# Reading an antibody interface on cytochrome b562

The binder covers a helical surface of cytochrome b562 from an unclassified Catenovulum. Glutamates dominate this patch, interspersed with lysines, polar amides and a few hydrophobic side chains.

Target sequence: MKKILLASLLSATFLAGCSQPDPLHDAMESMGNNFKALKKAESIDEKKNILKQFKQQLDVAKMQKIRPEDQETFDEGMEKLVNQVNLVIAQVEAGQVENLQMQLKKLGEIRKEYHELLEVK

The binder is an antibody Fv with a heavy chain (HC) and a light chain (LC).

Starting design: VH: DVQLKQSGSSLVQPSQSLSVTCTVSGFSLTDYRVHWVRQSPGKGLEWLGVIYSGGIKYYNAAFISRLSITKDNSKSQVFFKMNSLQARDTAIYYCARMPSFAPNRDLEDYWGQGTSVTVSS VL: DIQVTQTPSSLSASLGGKVTITCKTSQDPFAFIAWYQHKPGKGPRLLIHYGFLLAPGIPSRFSGSGSGRDYSFSISNLEPEDIATYYCLQYDRYSTFGGGTKLEIK

Backbone model:
Amino acid sequence: MKKILLASLLSATFLAGCSQPDPLHDAMESMGNNFKALKKAESIDEKKNILKQFKQQLDVAKMQKIRPEDQETFDEGMEKLVNQVNLVIAQVEAGQVENLQMQLKKLGEIRKEYHELLEVK
Amino acid sequence: DVQLKQSGSSLVQPSQSLSVTCTVSGFSLTDYRVHWVRQSPGKGLEWLGVIYSGGIKYYNAAFISRLSITKDNSKSQVFFKMNSLQARDTAIYYCARMPSFAPNRDLEDYWGQGTSVTVSS
Amino acid sequence: DIQVTQTPSSLSASLGGKVTITCKTSQDPFAFIAWYQHKPGKGPRLLIHYGFLLAPGIPSRFSGSGSGRDYSFSISNLEPEDIATYYCLQYDRYSTFGGGTKLEIK
Repeated sequence: MKKILLASLLSATFLAGCSQPDPLHDAMESMGNNFKALKKAESIDEKKNILKQFKQQLDVAKMQKIRPEDQETFDEGMEKLVNQVNLVIAQVEAGQVENLQMQLKKLGEIRKEYHELLEVK
Repeated sequence: DVQLKQSGSSLVQPSQSLSVTCTVSGFSLTDYRVHWVRQSPGKGLEWLGVIYSGGIKYYNAAFISRLSITKDNSKSQVFFKMNSLQARDTAIYYCARMPSFAPNRDLEDYWGQGTSVTVSS
Repeated sequence: DIQVTQTPSSLSASLGGKVTITCKTSQDPFAFIAWYQHKPGKGPRLLIHYGFLLAPGIPSRFSGSGSGRDYSFSISNLEPEDIATYYCLQYDRYSTFGGGTKLEIK
């Protein structure tokens, strides 16, 4: 279902003059914002919705091409995040909340580690 | 099919260097990292280091002062060099493609046949 | 580097029995724990990755579990071919094997 994304890219031509996107920086920043929201969320349904937003951003981000020497490190970080967020979503959907905070901490630690390794600003 | 083929056995004098070449087939060194592991009678399996597809290297801290891993992508070869060998370095040395971080991927490990190294006076 | 303590160093058990091996890490490995089987004259063989996922072709009588810094590996319904040395591996950019557990079957 990529047709809507192509149409969105074409629509951007009316607002030329914005800075070029930095997909690595944008992905890391978006995930950081989701973690801030996740800390404030109190209900399981709120946490589930934020995690699904995080997953959507992650799915877009993992398709990005970056410098060849960094690509495996980037892909590794994205795969760790995809695997962890899928596990957390499945836990939340099953109503299993005993380990949720530990699993969210793991997700944040993966993101922080790869942000530092890639020196993304 | 994926294969890693190593140079043969070595008899090494104390304080000399070990060099092992790992020639890979069935995958590209621009897509996958390669690990080095040894098996010794006294210590079992020890992880020695890794070279990433982009060329970044990580070494076991106990070996970092005498270990060098390099590669030639066009020849599909990874080069392992360890200096200042002593009797305790007698072991079988392996190159390997080890599992990825993705839990739902088909993740077989692949090992070279091993290079038997004897350090004797 | 993360330190990995594997216990016990050796086990003896009966055919059809069950054994459990533990692996403790100095830091949280985030479930990046693998379990390997190693037999003399053969290369290592991956059994379990990601703490609990069976590698392709590995029977379900092998299992892994754990959380935080404490991980366990079990073999149920022990068979003669299970005689081997077993290793945990914490894997990342830097990786560390446990000290190994030699399994013997009476």

Nothing here has been made or measured: all structures and binding effects are computed. Numbering is sequential along each chain, and residues without an HC or LC label belong to the target. Each candidate is compared with the parent sequence, the best design up to that point.

## Candidate 1

Does the binder attach better after LC p.Phe30Tyr and LC p.Asp92Ala?

Prediction: No, far less well. In the parent, LC Phe30 in CDR-L1 rests against Lys106 and Glu109, while LC Asp92 in CDR-L3 forms a salt bridge with Lys80. The candidate has no reliable pose. Alanine cannot pair with lysine, a plausible cause, though the added hydroxyl may also matter.

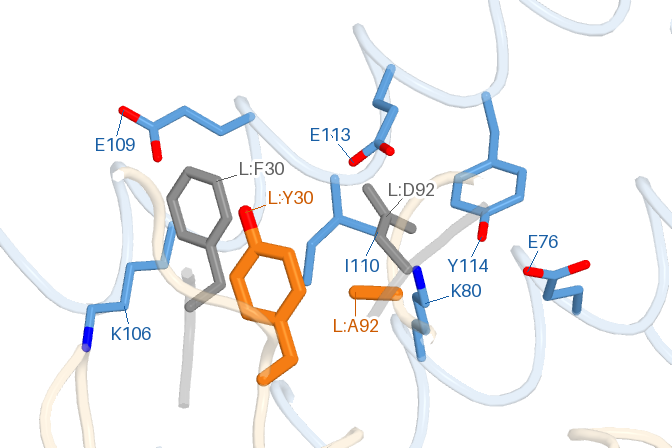
LC p.Phe30Tyr and LC p.Asp92Ala near Lys80, Lys106 and Glu109, with old side chains gray, new ones orange and target residues blue. Throughout, dashed lines are the polar contacts of just the one model drawn; the description keeps to bonds found in a majority of the models.

## Candidate 2

Would HC p.Tyr32Asn, LC p.Asp92Tyr and LC p.Arg93Ile hurt binding?

Prediction: Yes, severely. HC Tyr32 only grazes Glu72, but LC Arg93 pairs with Glu113 and lies against Leu117. Removing its charge along with that of LC Asp92 forfeits two salt bridges, which may be why no convincing pose emerges.

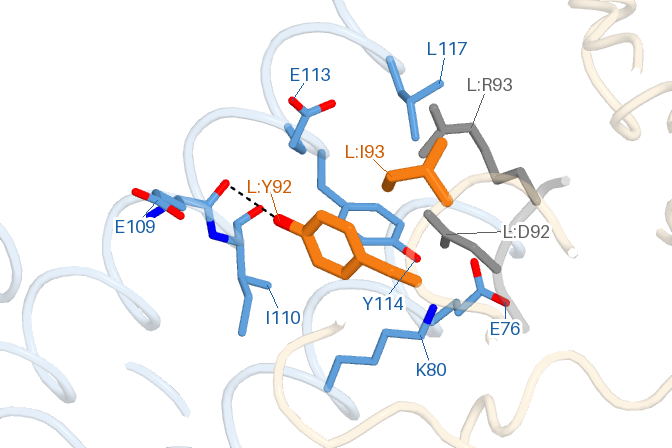
LC p.Asp92Tyr and LC p.Arg93Ile near Lys80, Glu113 and Leu117.

## Candidate 3

Does the variant with HC p.Ala102Lys and HC p.Pro103Ile bind more tightly than the parent sequence?

Prediction: Yes, more tightly. In CDR-H3, HC Lys102 touches Glu79 as alanine did, while HC Ile103 makes less contact with Asn83 than proline did. These contacts do not explain the gain. A positive charge may suit the acidic surface, although no salt bridge appears. Both mutations carry forward.

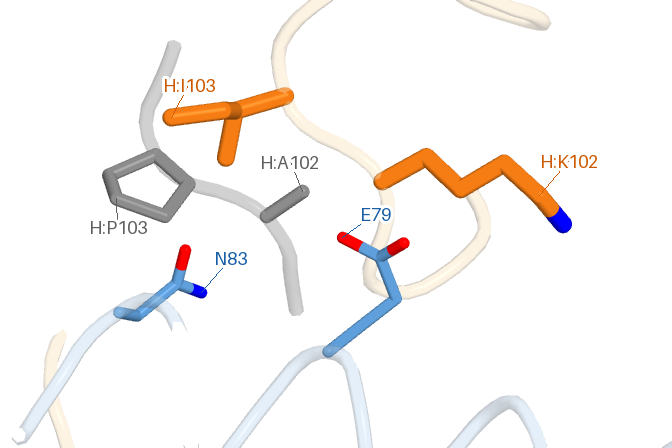
HC p.Ala102Lys and HC p.Pro103Ile beside Glu79 and Asn83.

## Candidate 4

Do HC p.Arg33His, HC p.Tyr52Trp and HC p.Tyr58Asn make a stronger binder?

Prediction: No, a much weaker one. HC Arg33 in CDR-H1 bridges Glu72 and Glu76, HC Tyr52 hydrogen-bonds to Glu76, and HC Tyr58 brushes Leu117. The candidate cannot be placed reliably. Histidine, shorter and mostly neutral, is probably a poor substitute for arginine between two carboxylates.

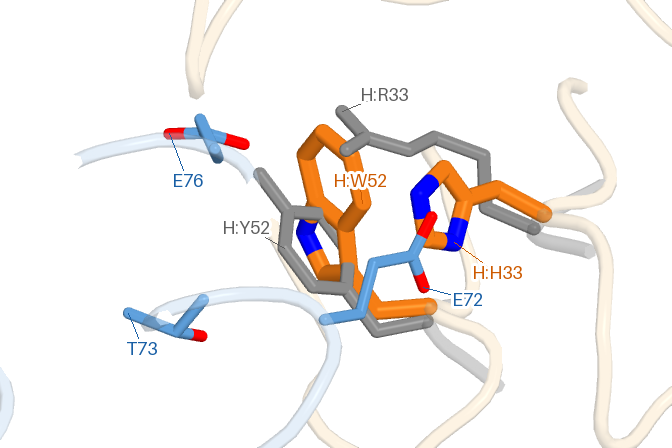
HC p.Arg33His and HC p.Tyr52Trp, laid onto the parent's pose, near Glu72, Thr73 and Glu76.

## Candidate 5

Is attachment better after HC p.Ser53Ile, HC p.Lys102Ala and HC p.Glu108Pro?

Prediction: No, it is poorer. HC Ile53 in CDR-H2 keeps the backbone hydrogen bond to Glu72 but trades serine's side-chain bond for packing. HC Ala102 still touches Glu79, and HC position 108 has no stable target contact either way. Giving up the lysine or constraining CDR-H3 with proline could be responsible.

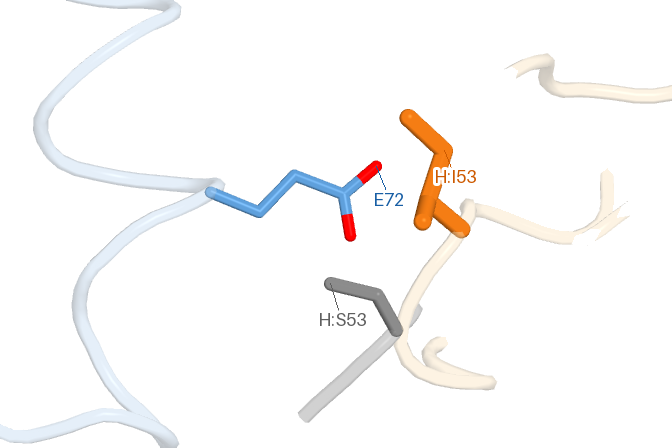
HC p.Ser53Ile beside Glu72.

## Candidate 6

Would HC p.Tyr52Leu, HC p.Ser53Leu and LC p.Ala31Asn weaken the binder's hold?

Prediction: No, they should help. Side-chain hydrogen bonds to Glu76 and Glu72 disappear, but both leucines lie against Glu72, and the backbone of HC Gly54 gains a bond to it. LC Asn31 just reaches Leu87. A snugger CDR-H2 fit around Glu72 may outweigh the lost bonds, though no single mutation can be credited. All three carry forward.

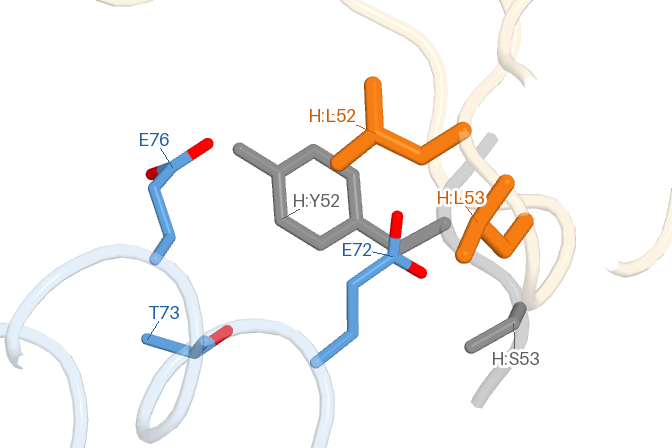
HC p.Tyr52Leu and HC p.Ser53Leu near Glu72, Thr73 and Glu76.

## Candidate 7

With HC p.Gly54Asn and LC p.Phe30Leu, is binding tighter than in the parent sequence?

Prediction: No, looser. HC Asn54 retains the backbone bond to Glu72. LC Leu30 touches Lys106 and Ile110 but loses phenylalanine's contact with Glu109. A broad ring may cover this patch better, and a new salt bridge from LC Arg93 to Glu76 does not rescue the candidate.

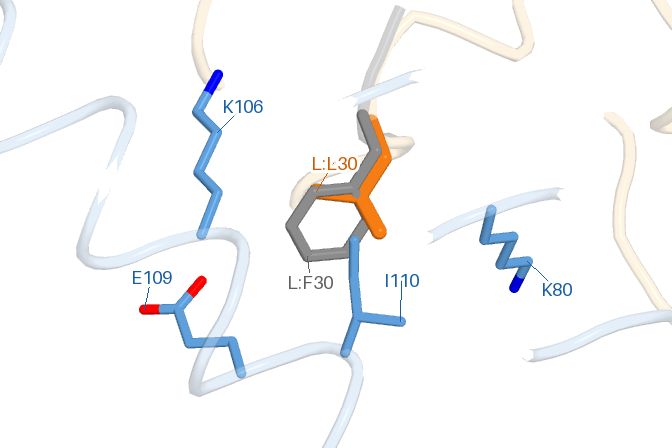
LC p.Phe30Leu near Lys106, Glu109 and Ile110.

## Candidate 8

Is the variant with LC p.Asp28Asn and LC p.Asp92Val a stronger binder?

Prediction: No, far weaker. In the parent, these aspartates pair with Lys106 and Lys80 respectively, while sitting close to Glu109 and Glu113. Neutralizing both leaves no trustworthy pose, suggesting that the salt bridges are worth more than the nearby repulsion costs.

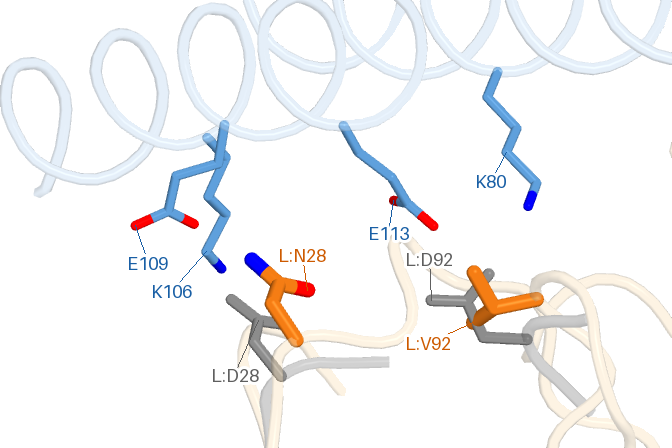
LC p.Asp28Asn and LC p.Asp92Val near Lys80, Lys106, Glu109 and Glu113.

## Candidate 9

Will the binder attach better with HC p.Leu52Trp and LC p.Asn31Leu?

Prediction: No, less well. Tryptophan extends the contact from Glu72 to Thr73 and Glu76, while LC Leu31 skims Leu87 as asparagine did. LC Asp92 now sits near the like-charged Glu76, but LC Arg93 gains a salt bridge there. The contacts give no clear reason for the loss.

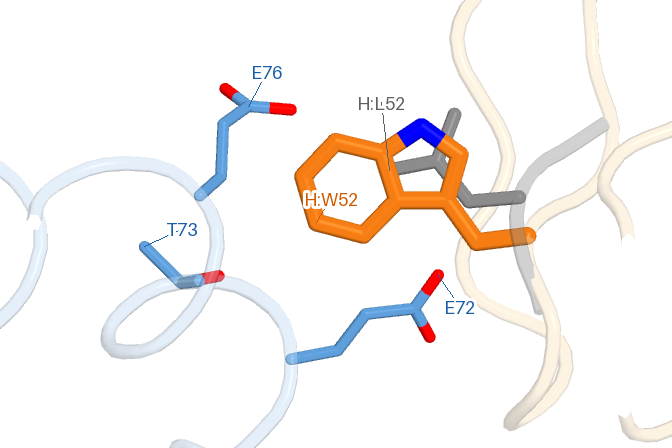
HC p.Leu52Trp against Glu72, Thr73 and Glu76.

## Candidate 10

Would LC p.Phe30Glu and LC p.Phe52Gly harm binding?

Prediction: Yes, greatly. LC Glu30 leaves the Lys106, Glu109 and Ile110 patch and pairs with Lys80, while LC position 52 in CDR-L2 still only grazes Leu87. The binder shifts. LC Asn31 gains hydrogen bonds, but HC Arg33, HC Leu52 and HC Leu53 lose contacts with Glu72. The rings may help hold the whole Fv in register.

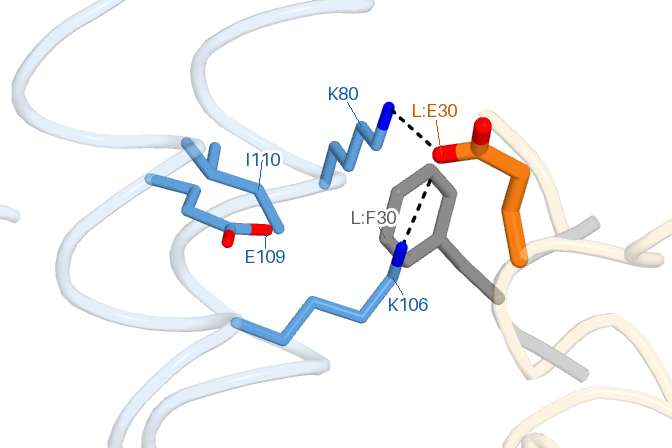
LC p.Phe30Glu with Lys80, Lys106, Glu109 and Ile110.

## Candidate 11

Do HC p.Arg33Asn, HC p.Leu53Lys and LC p.Tyr50Thr tighten binding?

Prediction: No, they loosen it sharply. The parent's arginine bridges Glu72 and Glu76, its leucine rests on Glu72, and LC Tyr50 lies against Asn83. No dependable pose remains. The new lysine apparently cannot offset losing both the arginine and the ring.

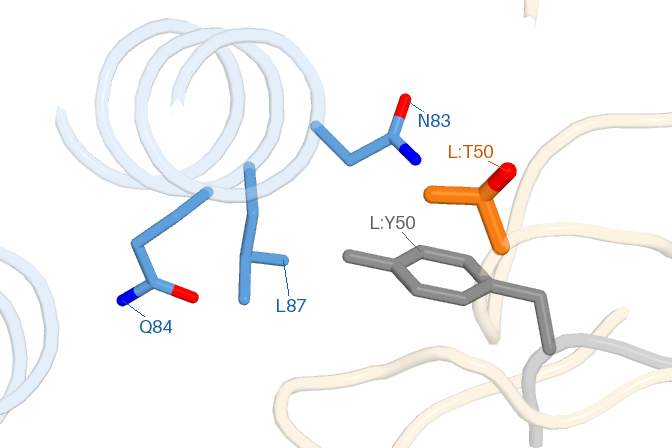
LC p.Tyr50Thr near Asn83, Gln84 and Leu87.

## Candidate 12

Is the variant with HC p.Phe101Tyr and LC p.Phe32Tyr stronger than the parent sequence?

Prediction: Yes, stronger. HC Tyr101 preserves the packing against Glu76 and Lys80 and the backbone bond to Asn83. LC Tyr32 stays against Lys80 and adds a hydrogen bond to Asn83. Gaining a polar contact while keeping both rings is a likely explanation, though neither mutation is tried alone. Both carry forward.

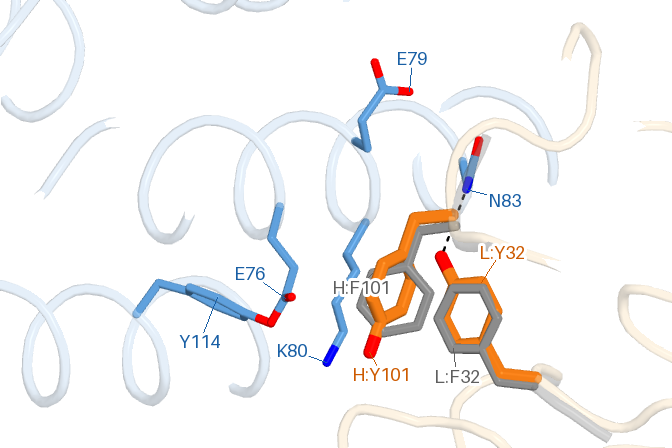
HC p.Phe101Tyr and LC p.Phe32Tyr around Glu76, Lys80 and Asn83.

## Candidate 13

After HC p.Leu53Tyr and LC p.Tyr50Asn, does the binder attach better?

Prediction: No, less well. HC Tyr53 keeps the Glu72 contacts and adds a hydrogen bond to Asp75. LC Asn50, however, loses tyrosine's packing on Asn83 and its bond to that residue's backbone. HC Ile103 also slips off Asn83, and LC Phe52 off Leu87. These losses seem to outweigh the gain.

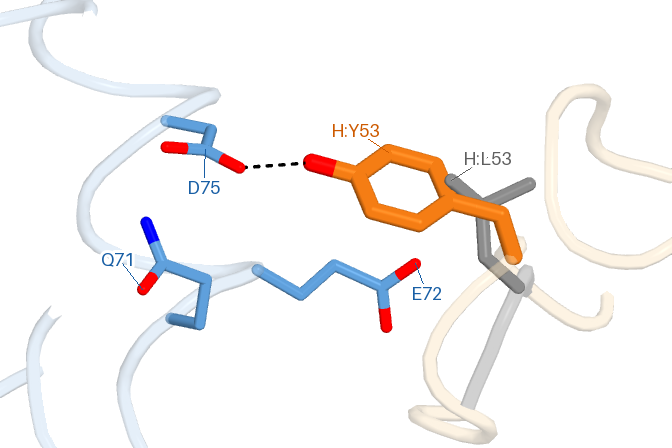
HC p.Leu53Tyr near Gln71, Glu72 and Asp75.

## Candidate 14

Would HC p.Gly54Arg, HC p.Tyr101Met and LC p.Phe30Tyr hurt binding?

Prediction: No, likely no real effect. HC Arg54 reaches Pro68 while keeping the backbone bond to Glu72, and HC Met101 reproduces tyrosine's contacts. LC Tyr30 still covers Lys106 and Ile110 and now hydrogen-bonds to Glu109. Its tolerance here points toward LC p.Asp92Ala as the trouble in candidate 1. The parent stays.

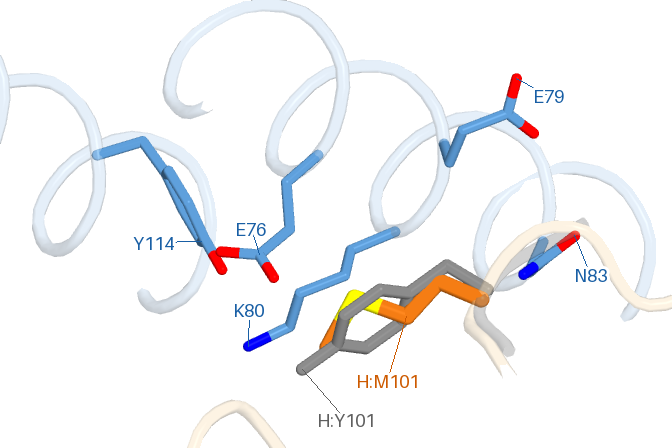
HC p.Tyr101Met near Glu76, Lys80 and Asn83.

## Candidate 15

Does the variant with HC p.Arg33Ile, HC p.Gly54Thr and LC p.Tyr50Leu grip more tightly?

Prediction: No, much less tightly. HC Ile33 loses both salt bridges, and LC Leu50 touches Asn83 without hydrogen-bonding to it. CDR-H3 also loses contacts with Glu79, Lys80 and Asn83. HC Thr54 gains packing and another bond at Glu72, apparently too little to compensate.

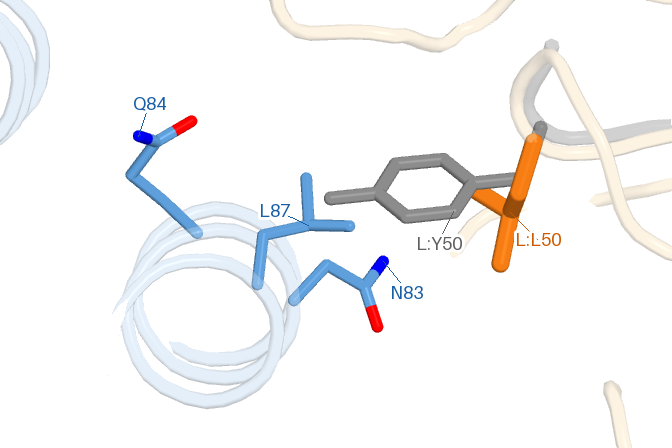
LC p.Tyr50Leu near Asn83, Gln84 and Leu87.

## Candidate 16

Do HC p.Ile103Glu, LC p.Tyr32Trp and LC p.Tyr50Arg give a stronger binder?

Prediction: No, a far weaker one. LC Trp32 still lies on Lys80 and LC Arg50 on Asn83, but both tyrosine hydrogen bonds to Asn83 vanish. HC Glu103 scarcely reaches Asn83, and HC Tyr101 loses its backbone bond there. Dismantling this cluster probably accounts for much of the drop.

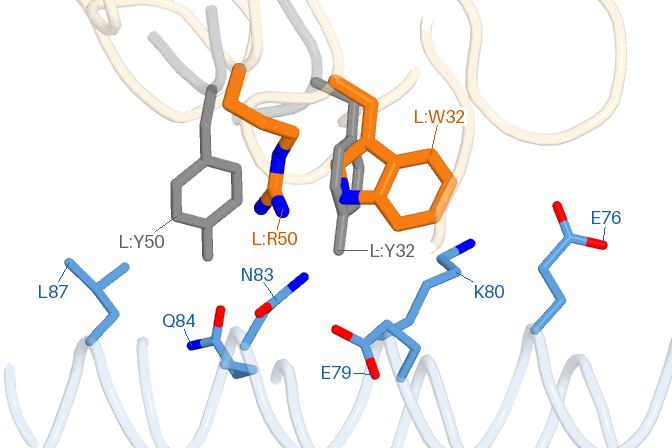
LC p.Tyr32Trp and LC p.Tyr50Arg near Lys80, Asn83 and Leu87.

## Candidate 17

Does attachment improve with HC p.Leu52Lys and HC p.Gly54Tyr?

Prediction: No, it is about as before. HC Lys52 adds a salt bridge to Glu76, and HC Tyr54 adds packing on Gln71 and Glu72. Meanwhile, HC Arg33 loses its bridge to Glu72 and HC Leu53 its packing there. Gains and losses appear to cancel, and the parent stays.

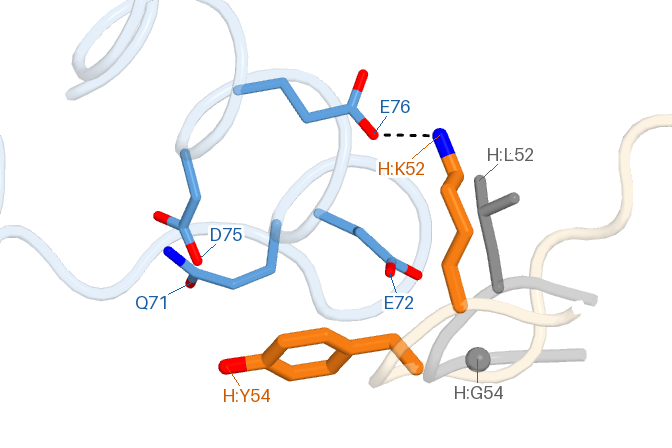
HC p.Leu52Lys and HC p.Gly54Tyr near Gln71, Glu72 and Glu76.

## What the target asks of a binder

The best design is candidate 12, which also carries the mutations of candidates 3 and 6. It has a confidently modelled interface and is predicted to bind far better than the starting design.

Final design: VH: DVQLKQSGSSLVQPSQSLSVTCTVSGFSLTDYRVHWVRQSPGKGLEWLGVILLGGIKYYNAAFISRLSITKDNSKSQVFFKMNSLQARDTAIYYCARMPSYKINRDLEDYWGQGTSVTVSS VL: DIQVTQTPSSLSASLGGKVTITCKTSQDPFNYIAWYQHKPGKGPRLLIHYGFLLAPGIPSRFSGSGSGRDYSFSISNLEPEDIATYYCLQYDRYSTFGGGTKLEIK

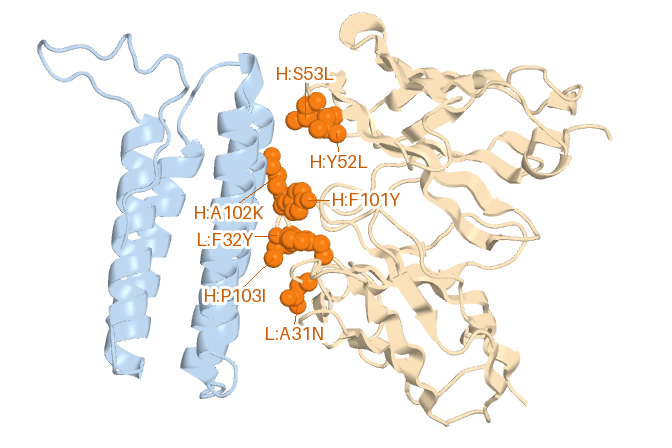
The final complex, with the target pale blue, the binder pale orange and side chains that differ from the start as orange spheres.

The predictions favor complementary charges: HC Arg33 against Glu72 and Glu76, and LC Asp92 against Lys80. Every candidate replacing either is predicted to bind far worse, although each carries other mutations too. LC Arg93, facing Glu76 and Glu113, and LC Asp28, facing Lys106, extend this pattern.

They also favor tyrosines at LC 32 and LC 50 that hydrogen-bond to Asn83, and an aromatic ring at LC 30 over Lys106, Glu109 and Ile110. Leucines at HC 52 and HC 53 suit Glu72. In CDR-H3, tyrosine or methionine at HC 101 covers Glu76 and Lys80, followed by lysine and isoleucine beside Glu79 and Asn83. HC 54 binds through its backbone and tolerates large side chains.

The predictions argue against neutralizing the paired charges, removing the rings at LC 30 or LC 50, and adding peripheral contacts at the expense of those around Glu72, Lys80 and Asn83.